Client: The target is a glutaredoxin family protein from Acidobacteriota.

Target sequence: MKRGTRAPGAGADNLKLTTKPHVIFYTKPGCHLCEDARREIERAGCPGQFTFEEVNILSDPELQRRYGVDIPVVLINGTHAFKHQLTSKDFRRAIRRFS

Starting nanobody, numbered sequentially: QVQLVESGGGLVQAGGSLRLSCAASGRTSHLLFMGWYRQAPGKQRELVAAILRNGNTAYGDFVKGRFTISRGNAKNTVYLQMNSLSVEDTAVYYCAAAYNAKEGGGYYSEEAYEYWGQGTQVTVSS

Predicted structure:
């Protein structure tokens, strides 16, 4: 019901981030859906509106166990935002909701 | 696989300051976020502050600018500088960390934090 940085759950409605949203993109080599998702992010027209970190899940067995069947997985500010696929329009909307 | 150890708690007079520290060890390289929770007697545990991998910070509303979360140079240590303390800040303060995010959860959700310290007592006297 609060409209700021959305934080469903107990007692966190008034949390406020101090900088632009941080995007984590979980991927691995050879992932065709991940390449498609990367292109959609690039085409979203949001330059300078987020920070971006790409993570190869093969670098950590726990990440592979958690995300191996779900990639590409996109987190925005540590919150699960997309899996399997995304569109530029939906990505742009999500970035603006976290800003 | 990740151990968290808090320090810096103690007794302080109202209006005073304390700095809490949380040292993380183990497989820390892919932690998503770390945070401080607190629990006063008879109350539910509540988020005080969180810090994300990129350095973004978030604070509970009750903080009102009095507390600052920060990260050390090695990024394995997180601090909570607490200023202008009042009796209502008396609680056990817990460090917590998240390695994975689940759908519907994030730094604001207690369930996202997989690793917890044992807590450090902060007592504010008037």
């Amino acid at each position: 019901m609060k409209r700021g940085t959305r934080a469903p759950g107990a007692g966190a409605d008034n949390l406020k981030l101090t900088t632009k949203p941080h995007v984590i993109f979980y991927t691995k080599p050879g992932c065709h859906l991940c390449e498609d998702a990367r292109r959609e992010i690039e085409r979203a027209g949001c330059p300078g509106q987020f920070t971006f970190e790409e993570v190869n899940i093969l670098s950590d067995p726990e990440l592979q166990r958690r995300y191996g069947v779900d990639i590409p997985v996109v987190l925005i500010n540590g919150t699960h935002a997309f899996k399997h696929q995304l569109t530029s329009k939906d990505f742009r909307r999500a970035i603006r909701r976290f800003s | 696989q990740v151990q968290l150890v808090e320090s810096g708690g103690g007794l302080v007079q109202a209006g005073g300051s304390l700095r809490l520290s949380c040292a993380a060890s183990g497989r820390t390289s892919h932690l998503l976020f770390m945070g401080w929770y607190r629990q006063a007697p008879g109350k539910q545990r509540e988020l005080v502050a969180a810090i994300l991998r990129n350095g973004n910070t978030a604070y509970g509303d009750f903080v009102k600018g009095r507390f600052t979360i920060s990260r050390g140079n090695a990024k394995n240590t997180v601090y909570l500088q607490m200023n202008s303390l009042s009796v209502e800040d008396t609680a056990v303060y817990y460090c917590a960390a998240a390695y994975n995010a689940k759908e519907g959860g994030g730094y604001y959700s207690e369930e996202a934090y997989e690793y917890w310290g044992q807590g450090t007592q902060v007592t504010v006297s008037s």

Consultant: Everything said here about structures and binding comes from computed predictions, not measurements.

Client: What does A58E/Y99F do to the nanobody?

Consultant: It is predicted to be harmful, so the parent sequence stays. Binder Ala58 originally rests against target Leu15, while binder Tyr99 hydrogen-bonds to target Asp60. The candidate has no reliable pose. A charge beside leucine may be unfavorable, but the two changes are not separated here.

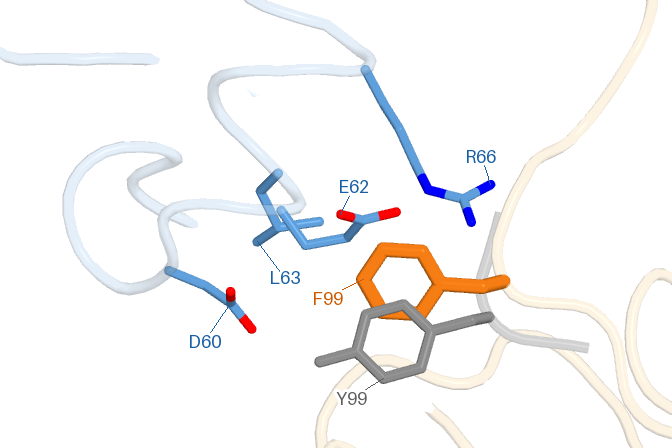
Y99F, with the old side chain gray, the new one orange, and target Asp60, Glu62, Leu63 and Arg66 blue. In every panel, a dashed line is a polar contact in that particular model; a bond that most other predictions lack is treated as absent in the text.

Client: What about N100T/G105P?

Consultant: This pair is predicted to be helpful and becomes the parent sequence. Binder Thr100 keeps asparagine's contact with target Arg66 and adds Tyr67, perhaps through its methyl group. Binder Pro105 gives up glycine's faint contacts but may stiffen the CDR3 loop. Either change could be responsible, and the gain comes despite a lost hydrogen bond to target Asn14.

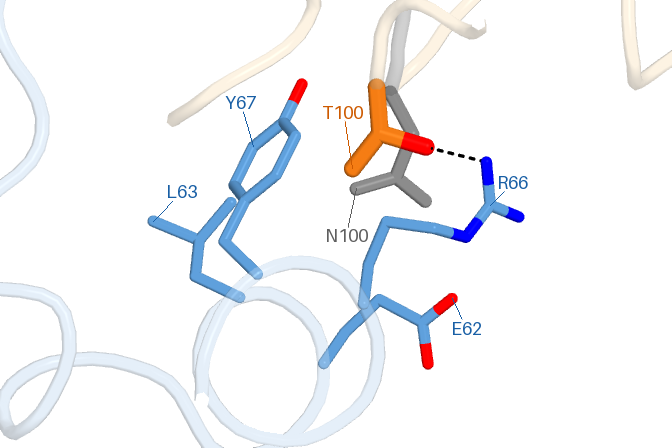
N100T beside target Glu62, Leu63, Arg66 and Tyr67.

Client: And Y107F?

Consultant: It is predicted to be harmless, with no gain, and is not kept. The ring trades contact with target Leu15 for Leu17, and its hydroxyl appears dispensable beside these nonpolar residues.

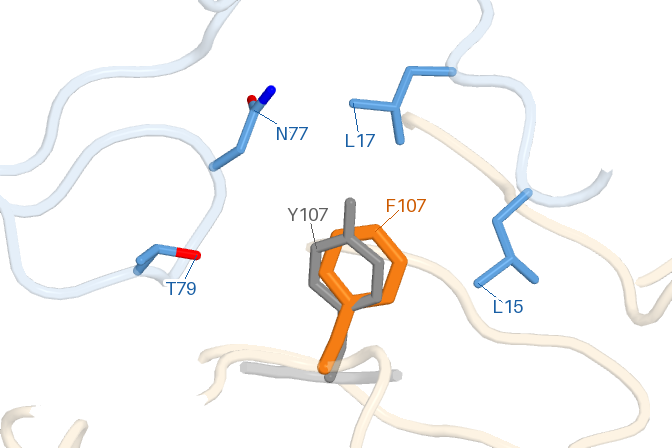
Y107F with target Leu15, Leu17, Asn77 and Thr79.

Client: How does Y99F fare alone?

Consultant: It is predicted to be tolerated, leaving the parent sequence as it is. Phenylalanine loses the hydrogen bond to target Asp60 but still lies against Glu62 and Leu63, so the ring seems to matter more than the hydroxyl. That casts suspicion on A58E in the earlier pair, although the background differs.

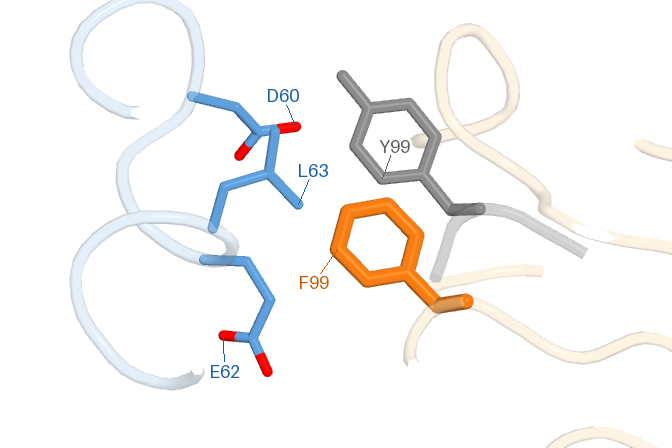
Y99F near target Asp60, Glu62 and Leu63.

Client: What happens with N56D?

Consultant: The change is predicted to be harmless, but is not adopted. Aspartate has nearly asparagine's shape and preserves the hydrogen bond to target Thr19.

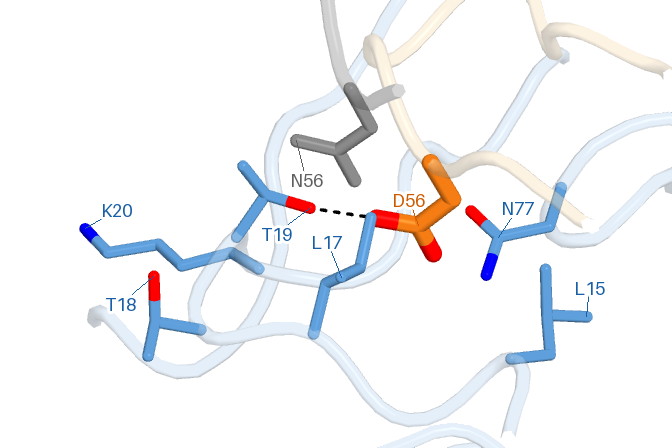
N56D among target Leu17, Thr19, Lys20 and Asn77.

Client: And H30R/E114Y?

Consultant: This candidate is predicted to be severely damaging. In the parent sequence, His30 in CDR1 sits against target Asp60 and Leu63, while binder Glu114 has no lasting contact. Arginine may fit poorly in histidine's place, but without a dependable pose, neither change can be singled out.

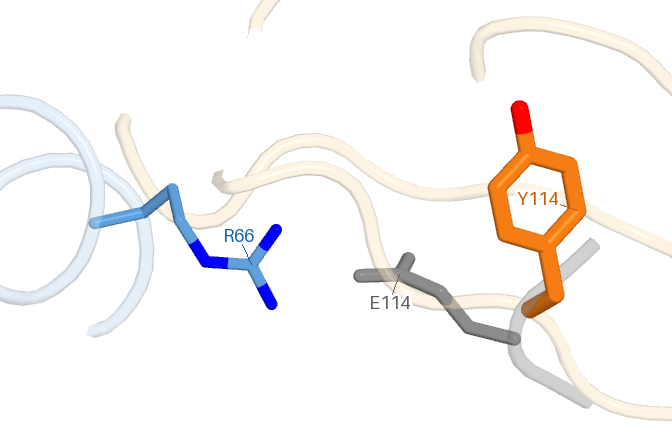
E114Y, overlaid on the earlier design's pose, with target Arg66.

Client: How about L52N/K102T?

Consultant: It is predicted to be very harmful. Binder Leu52 in CDR2 leans on target Asn77, whereas binder Lys102 only grazes target Arg66 and His80. Losing leucine's nonpolar bulk is a plausible cause, though the candidate's placement is too uncertain to show new contacts.

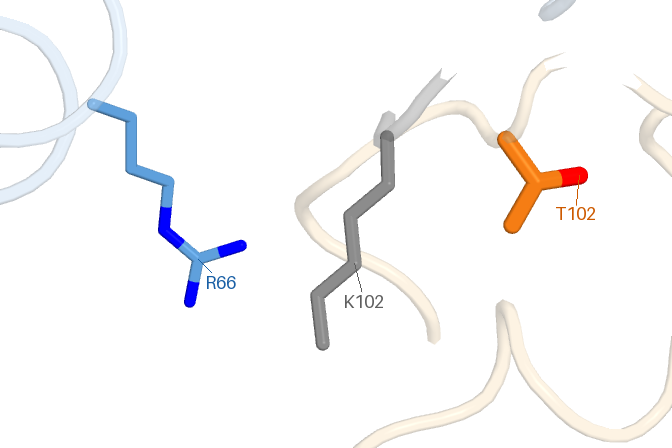
K102T with target Arg66.

Client: What comes of N56E/Y107T?

Consultant: The pair is predicted to be highly damaging, and no trustworthy pose emerges. Beforehand, binder Asn56 hydrogen-bonds to target Thr19 and binder Tyr107 meets target Leu15. Since aspartate is tolerated at 56, charge alone is an unlikely explanation. Glutamate's length or the missing ring at 107 could matter.

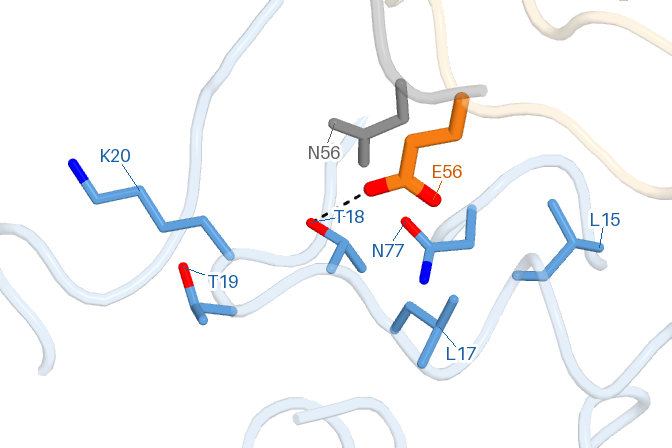
N56E alongside target Leu17, Thr19, Lys20 and Asn77.

Client: What does the charge reversal R27E do?

Consultant: It is predicted to be tolerated, without displacing the parent sequence. The salt bridge to target Asp60 disappears, and the glutamate only brushes target Glu62. Binder His30 gains a hydrogen bond to target Asp60, which may compensate, along with new packing elsewhere.

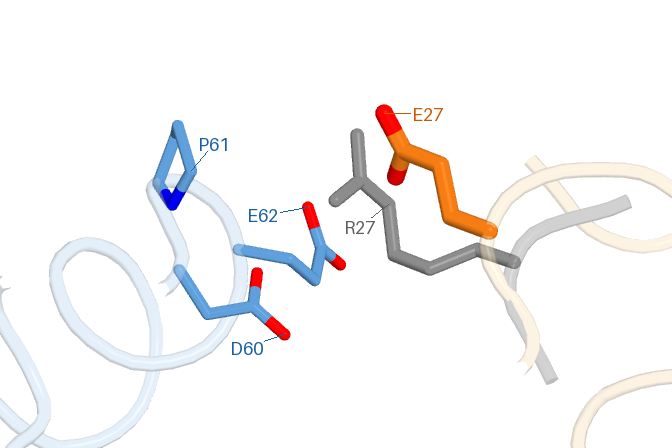
R27E near target Asp60, Pro61 and Glu62.

Client: And L32Q/G104Q?

Consultant: Together they are predicted to be harmful. Binder Gln32 retains leucine's contact with target Leu75 and adds Gly78. Binder Gln104 presses against target Thr79 and Phe98, where glycine only skimmed Thr79. However, the pose moves, and binder Tyr99 and Thr100 lose target Asp60 and Arg66 respectively. A polar group beside leucine, or extra bulk in the loop, may cost more than the new contacts return.

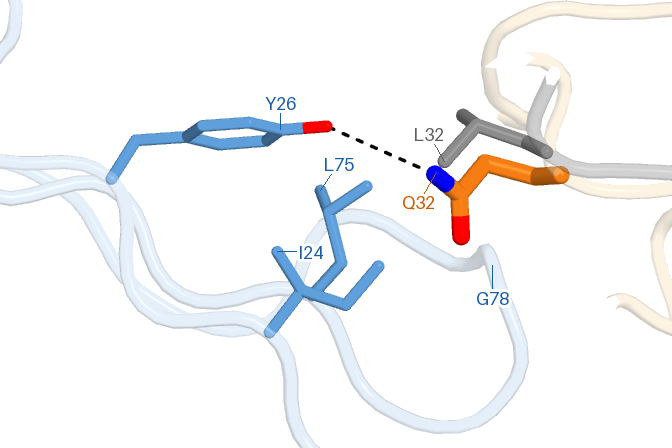
L32Q with target Ile24, Tyr26, Leu75 and Gly78.

Client: What about N54G?

Consultant: This change is predicted to be advantageous and joins the parent sequence. Glycine surrenders most of asparagine's contact with target His22, but its neighbors gain: binder Arg53 reaches target Ile24, and binder Asn56 hydrogen-bonds to target Asn77. Glycine's backbone freedom may let CDR2 settle more comfortably.

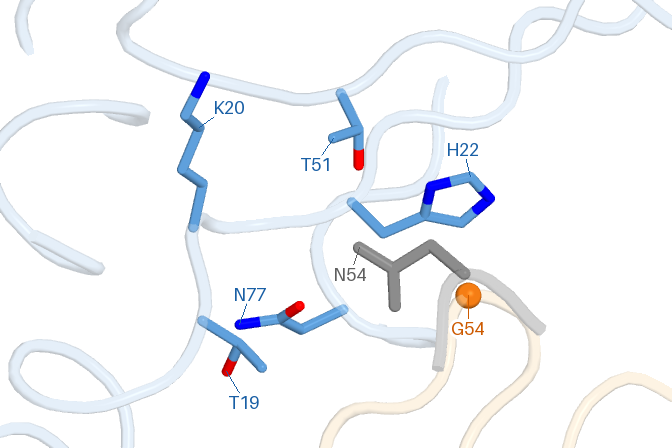
N54G beside target Lys20, His22, Thr51 and Asn77.

Client: How does N56G/Y107W fare?

Consultant: It is predicted to be helpful, and both changes are carried forward. Binder Gly56 forfeits hydrogen bonds to target Thr19, Asn77 and the Lys20 backbone. Binder Trp107 lies against target Leu15, which tyrosine by now only grazes. The larger ring may cover that nonpolar spot better, or glycine may relax CDR2, but their contributions are not separated.

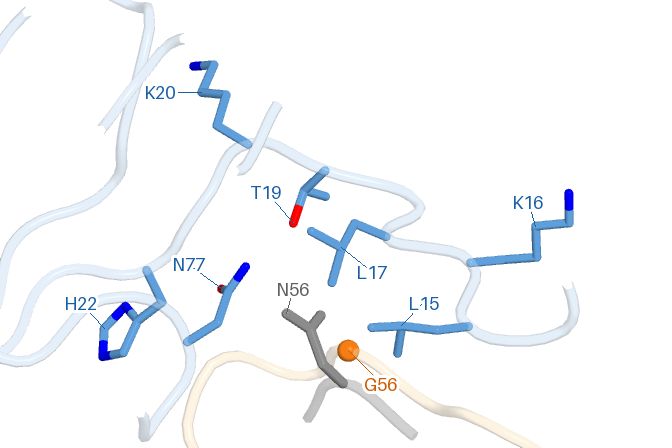
N56G among target Lys16, Leu17, Thr19, Lys20 and Asn77.

Client: And L32V?

Consultant: Valine is predicted to be harmless, though it is not retained. Like leucine, it contacts target Leu75, suggesting that a smaller hydrophobic side chain suffices.

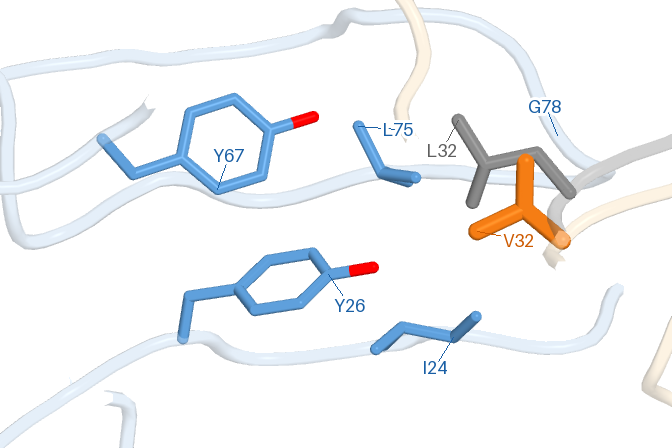
L32V with target Ile24, Tyr26, Tyr67 and Leu75.

Client: What happens with L52Q/G104D?

Consultant: This candidate is predicted to be very damaging. Binder Gln52 keeps the contact with target Asn77 and even adds a hydrogen bond, while binder Asp104 loses glycine's light touch on target Thr79. Elsewhere, binder Tyr99, Glu103 and Trp107 lose packing against target Leu63, Lys83 and Leu15 respectively. Both polar replacements at 52 fare badly, as do both larger residues at 104, but always in pairs.

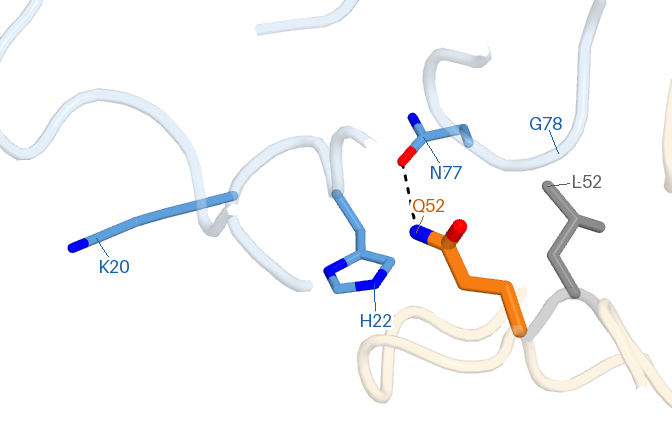
L52Q near target Lys20, His22, Asn77 and Gly78.

Client: How about K102Q?

Consultant: It is predicted to be tolerated, and the parent sequence stands. Lysine and glutamine both just brush target Arg66 and His80, so the charge seems unimportant. This points tentatively toward L52N in the earlier L52N/K102T pair.

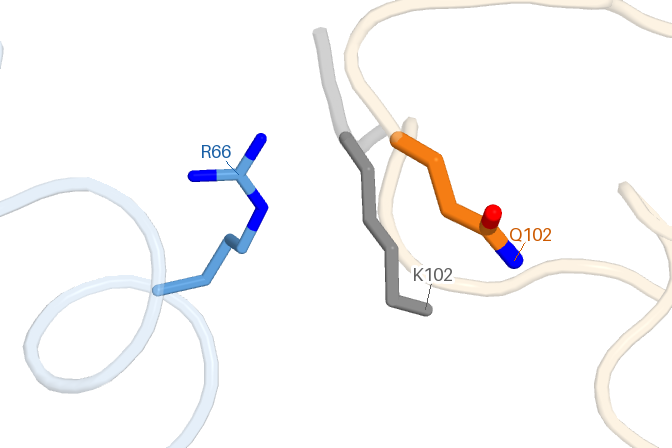
K102Q beside target Arg66.

Client: And Y99W/A101T?

Consultant: The combination is predicted to be damaging. Binder Trp99 keeps target Glu62 and Leu63 but exchanges Asp60 for Arg66. Binder Thr101 preserves the backbone hydrogen bond to target Tyr67 yet loses alanine's contact with Leu75. Packing also falls away elsewhere, so the added bulk may unsettle CDR3.

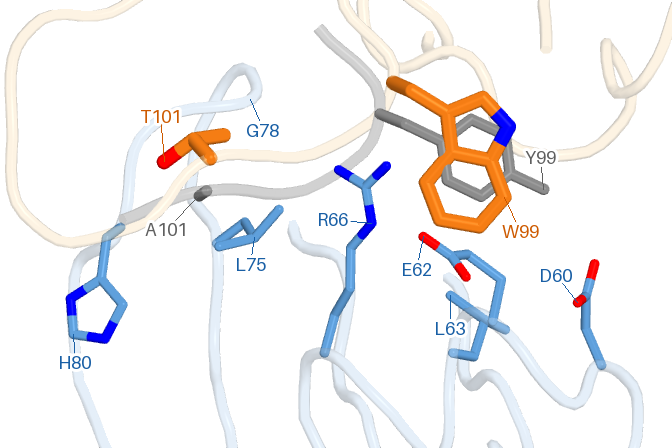
Y99W/A101T with target Asp60, Glu62, Leu63, Arg66 and Leu75.

Client: What does T100D/E103R do?

Consultant: It is predicted to be severely harmful. Binder Asp100 replaces packing against target Arg66 and Tyr67 with hydrogen bonds to Tyr67 and His80. Binder Arg103 loses glutamate's contact with target His80 and salt bridge to Lys83, plausibly through charge repulsion. Binder Ala101 also lets go of target Tyr67 and Leu75, and either change could contribute.

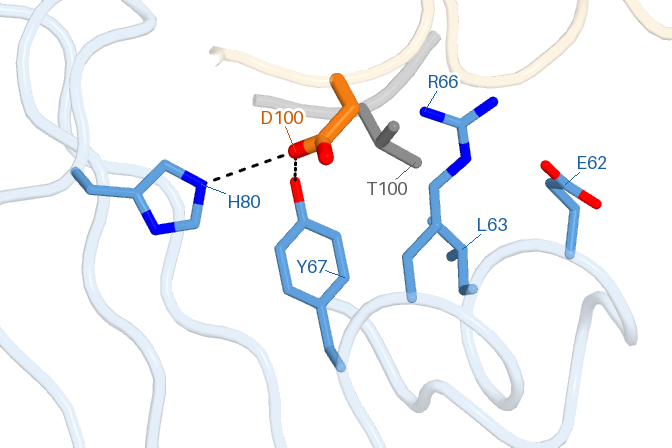
T100D alongside target Arg66, Tyr67 and His80.

Client: What about E103L/Y108M?

Consultant: This pair is predicted to be harmful. Binder Leu103 cannot form the salt bridge to target Lys83 and finds no stable partner. Binder Met108 only skims target Arg6, Ala12 and Leu15, whereas tyrosine rests against Arg6. Either loss might explain the result.

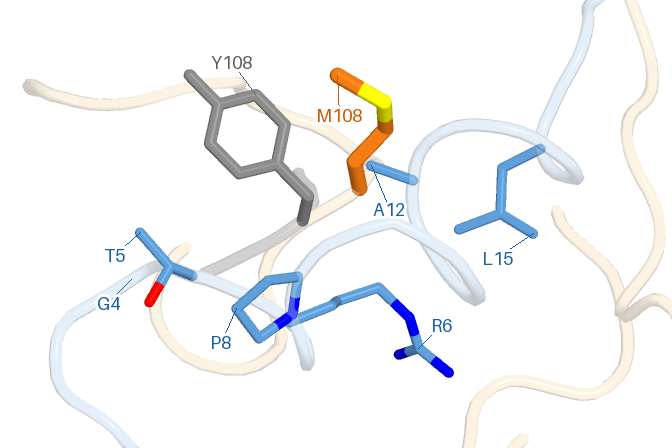
Y108M near target Arg6, Pro8, Ala12 and Leu15.

Client: And E103R/W107P?

Consultant: It is predicted to be highly damaging. Binder Arg103 puts a positive charge near target Lys83 in place of the salt bridge. Binder Pro107 loses tryptophan's contact with target Leu15 and hardly reaches Asn77 and Gly78. The binder shifts position, plausibly from both repulsion and lost packing.

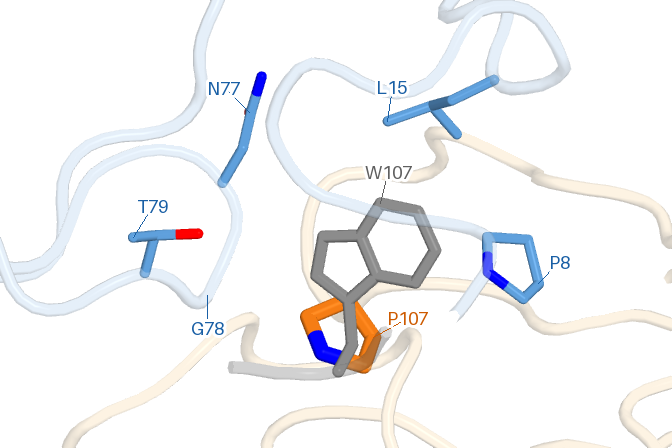
W107P with target Leu15, Asn77, Gly78 and Thr79.

Client: Which design is best overall?

Consultant: The one carrying N54G/N56G/N100T/G105P/Y107W is predicted to be far better than the start, with a confidently modelled interface.

Its sequence: QVQLVESGGGLVQAGGSLRLSCAASGRTSHLLFMGWYRQAPGKQRELVAAILRGGGTAYGDFVKGRFTISRGNAKNTVYLQMNSLSVEDTAVYYCAAAYTAKEGPGWYSEEAYEYWGQGTQVTVSS

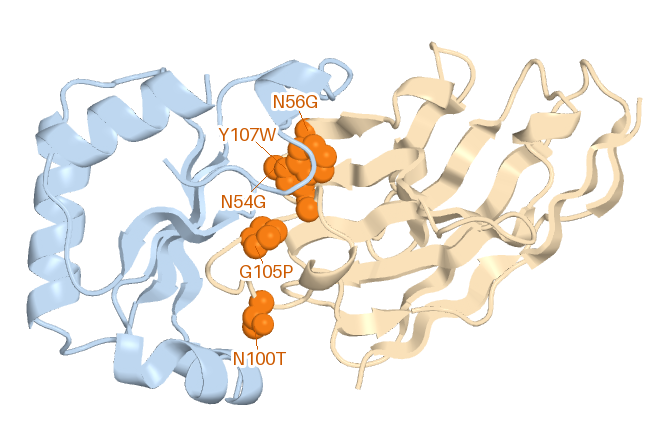
The whole final complex, with the target pale blue, the binder pale orange and side chains that differ from the start as orange spheres.

Client: What does this target want from a binder?

Consultant: In CDR3, the predictions favor tyrosine or phenylalanine at 99 against target Glu62 and Leu63, compact threonine and alanine at 100 and 101 against target Arg66, Tyr67 and Leu75, and glutamate at 103 opposite target Lys83. They also favor aromatic rings at 107 and 108, by target Leu15 and Arg6.

In the other loops, they favor histidine at 30 by target Asp60 and Leu63, a hydrophobic residue at 32 by target Leu75, leucine at 52 against target Asn77, and glycine at 54. Binder positions 27 and 102 appear more forgiving.

They argue against a positive charge at 103, polar replacements at 32 or 52, glutamate at 58, extra bulk at 99, 101 or 104, and removing the ring at 107. These warnings come from paired changes, so each remains an inference. New hydrogen bonds alone are a poor guide, as several candidates gain them while losing existing packing and are predicted to fare worse.